Client: What surface of the target does this binder cover?

Consultant: It covers an exposed strand, neighbouring loops and part of a helix on 2-oxoacid:ferredoxin oxidoreductase subunit gamma from a Candidatus Bathyarchaeota archaeon. All structures and binding effects here are computed, not measured.

Client: The target sequence is: MKNRIEVRIAGYGGQGVVLAGQILGKAAVYDGKNALQTQSYGAEARGSAARSEVIISDGKINFPAVRKCDILVAMNHESLNKHLEALKENGILIVDSTYVKEIPETKAKVYKVPATETAQKTFGASLYANMVMLGALAKITNLVSVEALEKAIKESVPPKNVETNITALKKGLQF

The starting minibinder, of 65 residues, is: EVREVIIRLRRADGGNEPAIFDENMSEEEKFRVFKRLMEAMGVYDEEEIRELFKEFLEFLEDRLQ

Co-folded model of the target and the binder:
Amino acid sequence: MKNRIEVRIAGYGGQGVVLAGQILGKAAVYDGKNALQTQSYGAEARGSAARSEVIISDGKINFPAVRKCDILVAMNHESLNKHLEALKENGILIVDSTYVKEIPETKAKVYKVPATETAQKTFGASLYANMVMLGALAKITNLVSVEALEKAIKESVPPKNVETNITALKKGLQF
Amino acid sequence: EVREVIIRLRRADGGNEPAIFDENMSEEEKFRVFKRLMEAMGVYDEEEIRELFKEFLEFLEDRLQ
């Protein structure tokens, strides 16, 4: 089977998880891989729950749904609790430790990234926590290059916001 | 609100029209959207597509509930 990596990014609708997934998928293509990106809304979408899922492969993607993911990025405690069961046993869990204070026992490798705190301290705004987390994801997993992520950001956000989002991404590389 | 799943294939050659599935679509409508997605992913054999659709439909219905 070709090398297929499944990523789930989950949080509140205002935490930019859909944008983060879009940027990750674009970056994978700039790195010469194929990507498939899924957006799903549950009943709680009216209450702001959101997730994005990205399949990245060196070869054909021949099934378009994420089953159990290899990598879970949880932007808050509710998203962690909701999605942890669907993370593979030896997968990677990345949490925003600003909000996630307790993590259930898991065989996954756990990374705690104070993404929202970092964004607040660096920019005076929590808005950029998603880019900090995406930078951490890239550092931890090497799934996509930083160069590809920068190019994807330039294509995905308004020009006036590009520099700030790239700076936030680079802050994530320190974790 | 109508629950939906949106799937977007991203490739360097630019074949990325979204596939949209919602809870009001018939199984036949879901199959047509799925088949178009699978063909964009390079899977053309209809027997294979129908077999994969059975598995996909399970995941889709679970998410649309």

True or false: with L52D, the binder no longer binds as well.

Consultant: False; it is predicted to bind better, and becomes the working design. In the binder's second helix, aspartate touches target F63 as leucine does, while binder E55 now packs against target R67. Extra negative charge may suit that arginine's surroundings.

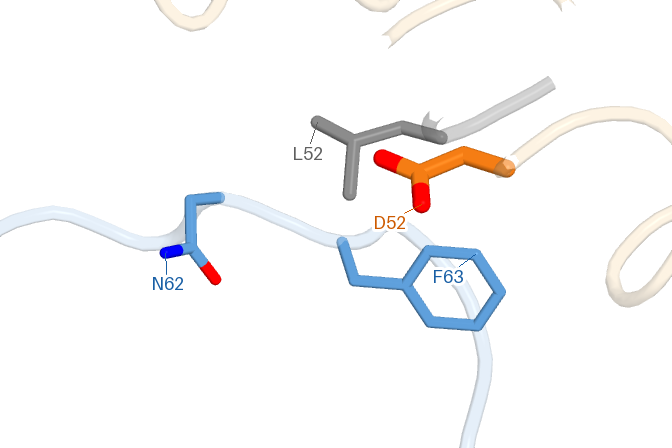
L52D near target N62 and F63, with the old side chain gray, the new one orange and target residues blue. Here and below, any dashes link polar atoms that lie close in one sampled model; the text follows the consensus of the predictions, so the two can differ.

Client: Is R63N harmful or helpful?

Consultant: Harmful, the predictions say. In the second helix, arginine forms a salt bridge with target E53 and rests against target R51 despite their like charges. Asparagine hydrogen-bonds to R51 but gives up both interactions, and binder D62 loses its salt bridge to R51. Those losses probably outweigh the relief from repulsion.

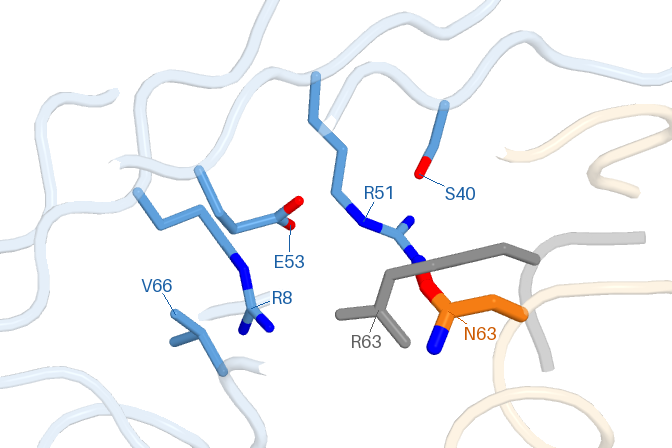
R63N near target R8, R51 and E53.

Client: Does D52L+R63M improve complementarity at the interface?

Consultant: No, predicted binding worsens. Methionine lies against target T38, S40 and R51 without the bridge to E53, while leucine still touches target F63. Undoing the helpful L52D may contribute, so methionine's own effect is unclear.

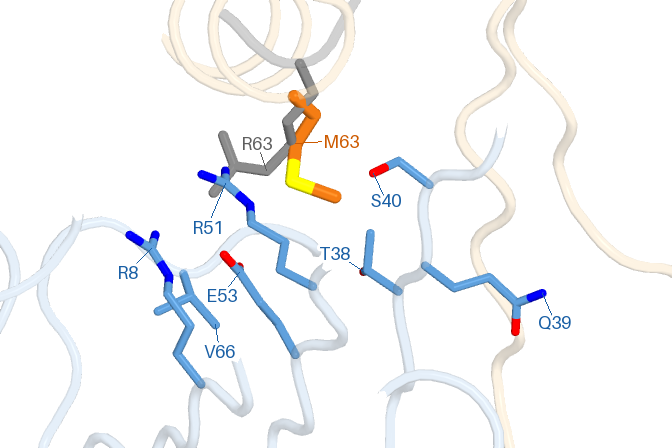
R63M near target T38, S40, R51 and E53.

Client: True or false: I7E+L9F binds less well than the working design.

Consultant: True, predicted binding is far worse, and no reliable bound arrangement emerges. On the binder's strand, I7 packs against target L36 and T38, while L9 only grazes the target. Burying a charge at position 7 is a plausible cause, but the pair does not isolate it.

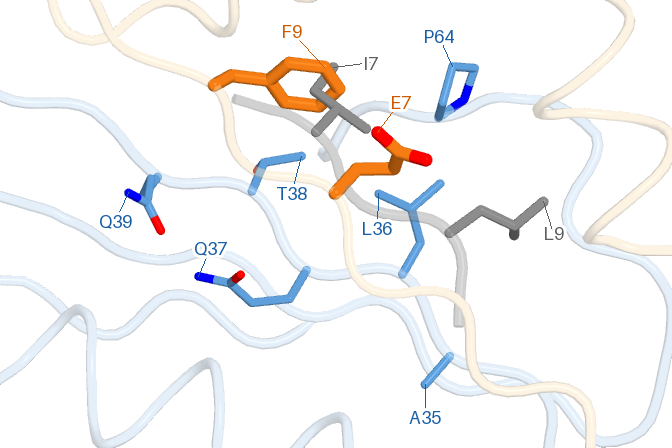
I7E+L9F near target A35, L36 and T38.

Client: Does R10Y+R11L hurt or help?

Consultant: Neither, apparently; computed binding is about the same, so the pair is not kept. On the strand, tyrosine removes a like charge near target K26 and reaches V29, but loses the hydrogen bond to Q37. Leucine settles against target N34. Gains and losses may cancel.

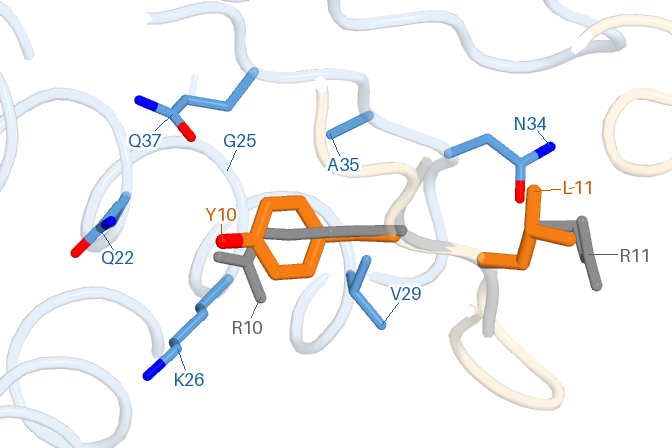
R10Y+R11L near target K26, V29, N34 and Q37.

Client: Does M41H improve the fit?

Consultant: No, modelled binding worsens greatly. From the first helix, methionine spreads over target I61, F63 and P64. Histidine touches only I61, hydrogen-bonding to its backbone. This loop seems to need flexible, nonpolar coverage more than a polar bond.

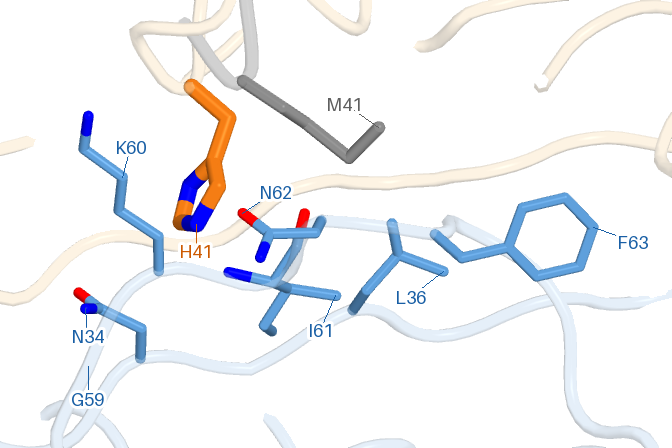
M41H near target I61, N62 and F63.

Client: True or false: L37Y weakens binding.

Consultant: True, and the predicted drop is large. Tyrosine keeps this first-helix position's contact with target P64, adding packing on L36 and a hydrogen bond to the I61 backbone. However, binder M38 loses target P64, and binder R10 loses packing on target G25 and A35. The larger ring may displace the binder.

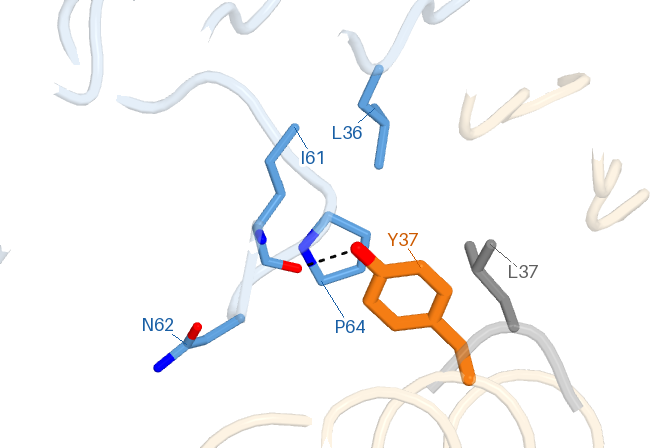
L37Y near target L36, I61 and P64.

Client: Is R8A+E55F harmful or helpful?

Consultant: Harmful, as modelled. Alanine preserves the strand's backbone bond to target Q37. In the second helix, phenylalanine still touches target F63 but loses glutamate's salt bridge and packing with R67. That loss could explain the result, though either replacement may contribute.

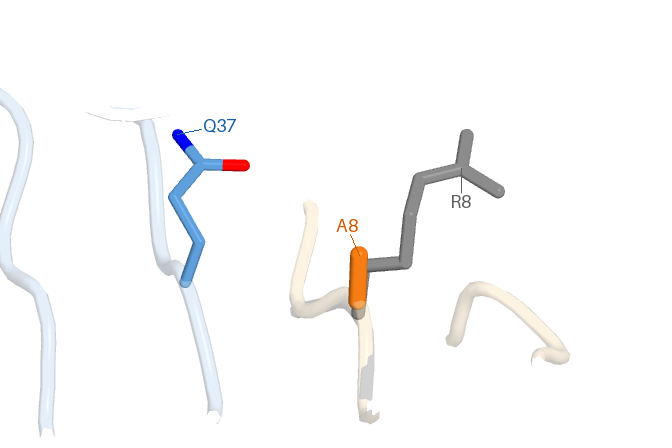
R8A near target Q37.

Client: Does I7T make the interface more complementary?

Consultant: No, expected binding is much worse. Isoleucine's packing on target L36 and T38 disappears, and the strand pairing slips by one residue: target Y41, Q39 and Q37 now bond to binder R3, V5 and T7. Isoleucine probably holds the strand in register.

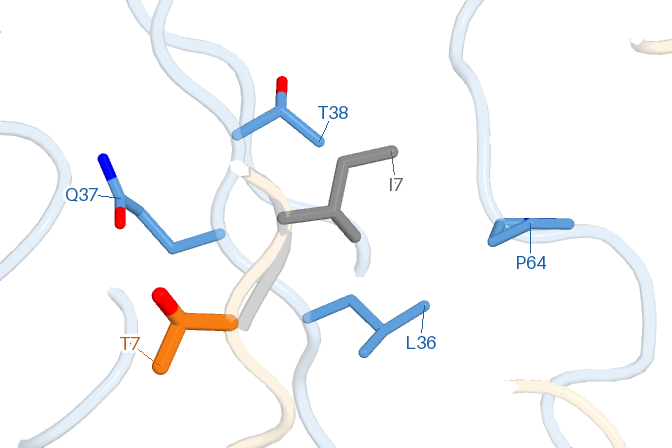
I7T near target L36, Q37 and T38.

Client: True or false: I7R falls short of the working design.

Consultant: True, far short in the predictions, with no dependable placement of the binder. A long, charged side chain presumably suits the spot against target L36 and T38 poorly, consistent with the other polar replacements here.

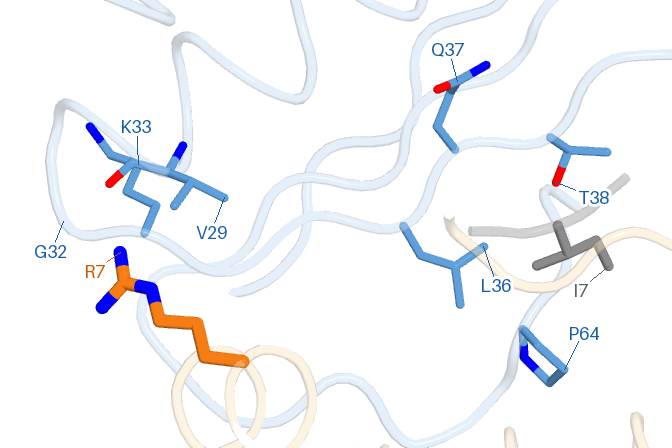
I7R laid onto the earlier design's pose, near target L36, T38 and P64.

Client: Is R63W harmful or helpful?

Consultant: Helpful, by prediction, and it joins L52D in the working design. Tryptophan gives up the salt bridge to target E53, but covers T38, Q39, S40, R51 and E53 and removes a positive charge near target R8 and R51. Asparagine also removes that charge yet fares worse, so broad packing is the likelier benefit.

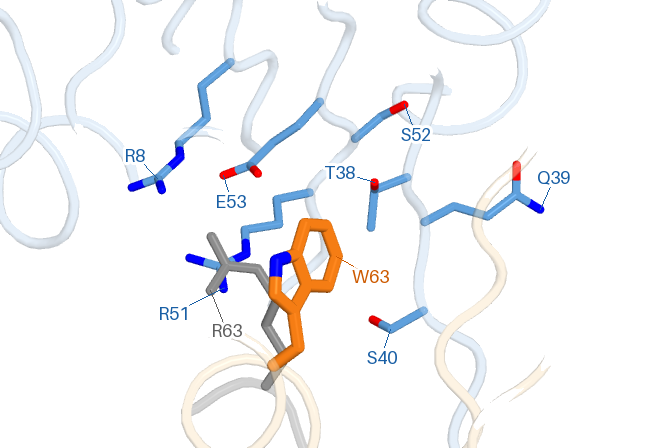
R63W near target T38, Q39, S40, R51 and E53.

Client: Does R8S improve complementarity?

Consultant: No, computed binding worsens. The strand keeps its backbone bond to target Q37, although binder R10 loses its hydrogen bond to that residue and binder E1 leaves target A43. The contacts at position 8 itself do not explain the decline.

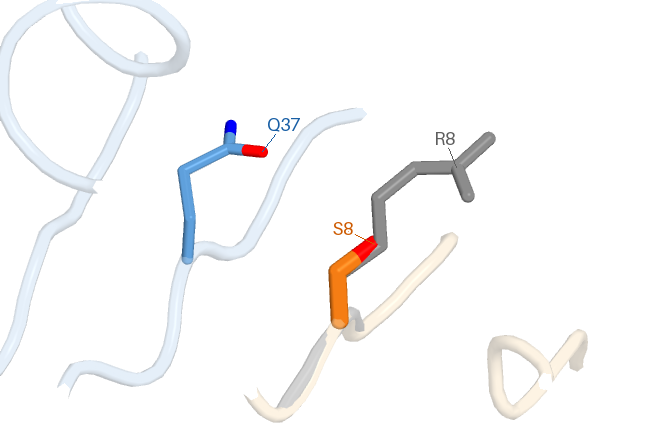
R8S near target Q37.

Client: True or false: with E4K, the binder no longer binds as well.

Consultant: False; predicted binding improves, and the working design takes on E4K. Lysine keeps the strand's backbone bond to target Y41 and adds packing against it, perhaps because its long hydrocarbon stem suits the aromatic ring.

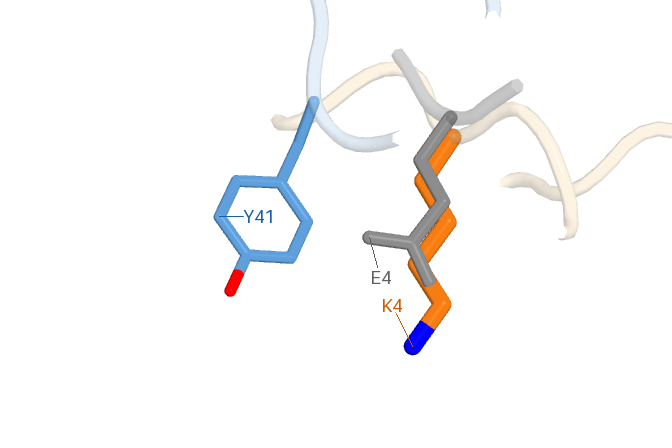
E4K near target Y41.

Client: Does F56D hurt or help?

Consultant: It hurts predicted binding badly. From the second helix, phenylalanine covers target F63 and P64, whereas aspartate touches only A65. Binder E55 also loses its salt bridge to target R67. A small, charged group seems a poor partner for this nonpolar patch.

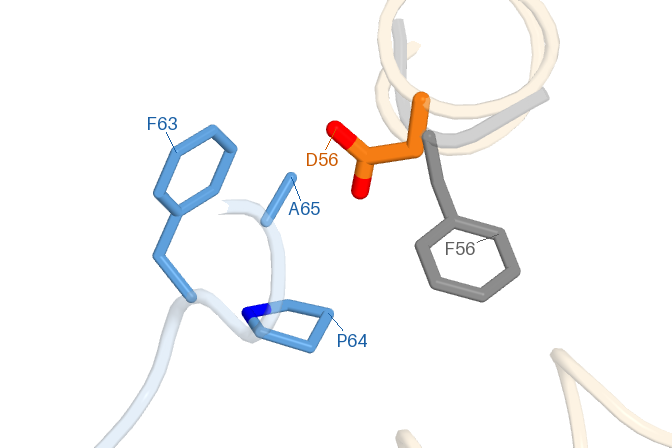
F56D near target F63, P64 and A65.

Client: Does V5L give a better fit?

Consultant: No, modelled binding falls sharply. Valine, on the strand, only brushes target T38, Q39 and S40. Leucine packs against T38, while binder M41 loses target N62. Crowding is possible, but these small changes hardly explain so large a drop.

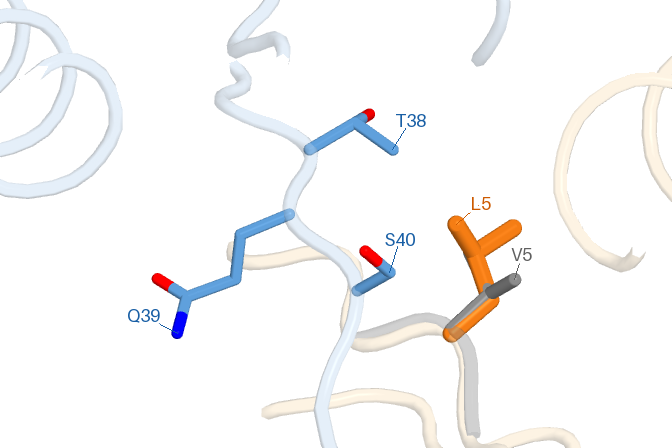
V5L near target T38, Q39 and S40.

Client: True or false: E55T+F59W binds less well than the working design.

Consultant: True, according to the predictions. Both sit in the second helix. Threonine loses the salt bridge to target R67. Tryptophan trades phenylalanine's contacts with target F63 and R67 for T38 and a hydrogen bond to the V66 backbone. Either change could be responsible.

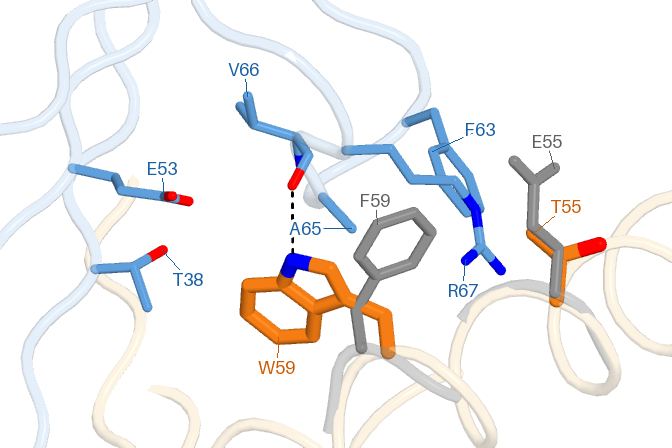
E55T+F59W near target T38, F63, V66 and R67.

Client: Is R11L+F59I harmful or helpful?

Consultant: Helpful, as computed, and both enter the working design. Leucine rests on target N34, which arginine only skims. Nearby, binder L9 gains target L36, and binder A12 gains G32 and a backbone hydrogen bond to N34, though binder R10 loses its bond to target Q37. Isoleucine keeps target F63 and A65 but releases R67. A better seated strand may explain the gain, but neither replacement is tested alone.

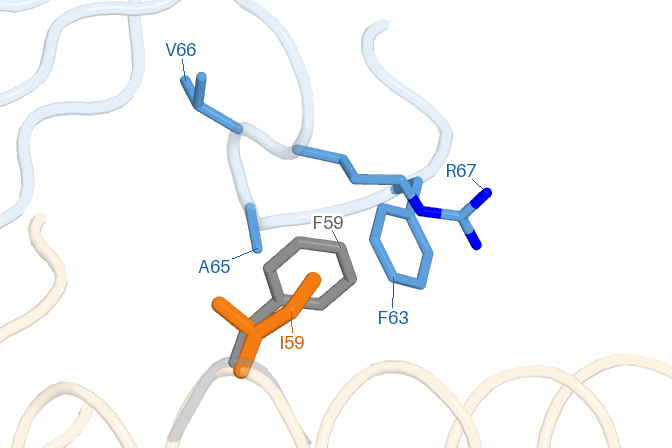
F59I near target F63, A65 and R67.

Client: Which design is best overall?

Consultant: E4K+R11L+L52D+F59I+R63W, which is predicted to bind far better than the start, with a confidently modelled interface. Its sequence is: EVRKVIIRLRLADGGNEPAIFDENMSEEEKFRVFKRLMEAMGVYDEEEIREDFKEFLEILEDWLQ

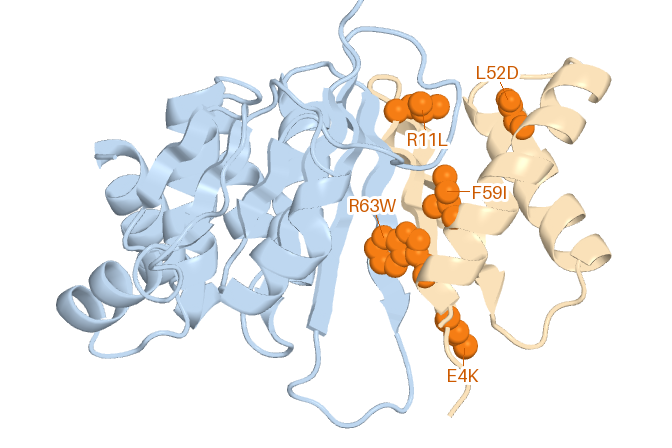
The final complex, with the target pale blue, the binder pale orange and side chains that differ from the start as orange spheres.

Client: What does this target want from a binder?

Consultant: The predictions favor a strand whose positions 4, 6, 8 and 10 pair with the backbone of target Y41, Q39, Q37 and A35. Along it, they prefer nonpolar isoleucine at 7, lysine at 4, valine over leucine at 5 and arginine over serine at 8.

They also favor nonpolar coverage of the target loop around F63 and P64 by binder L37, M41 and F56, with acidic D52 and E55 alongside, the latter pairing with target R67. At binder position 63, a broad aromatic ring suits the surface around target T38 and R51. Binder L11 and I59 are supported only as a pair.

They argue against polar or charged replacements at binder positions 7, 41 and 56, and against extra bulk at 5 and 37. In these models, a new hydrogen bond generally fails to make up for lost packing.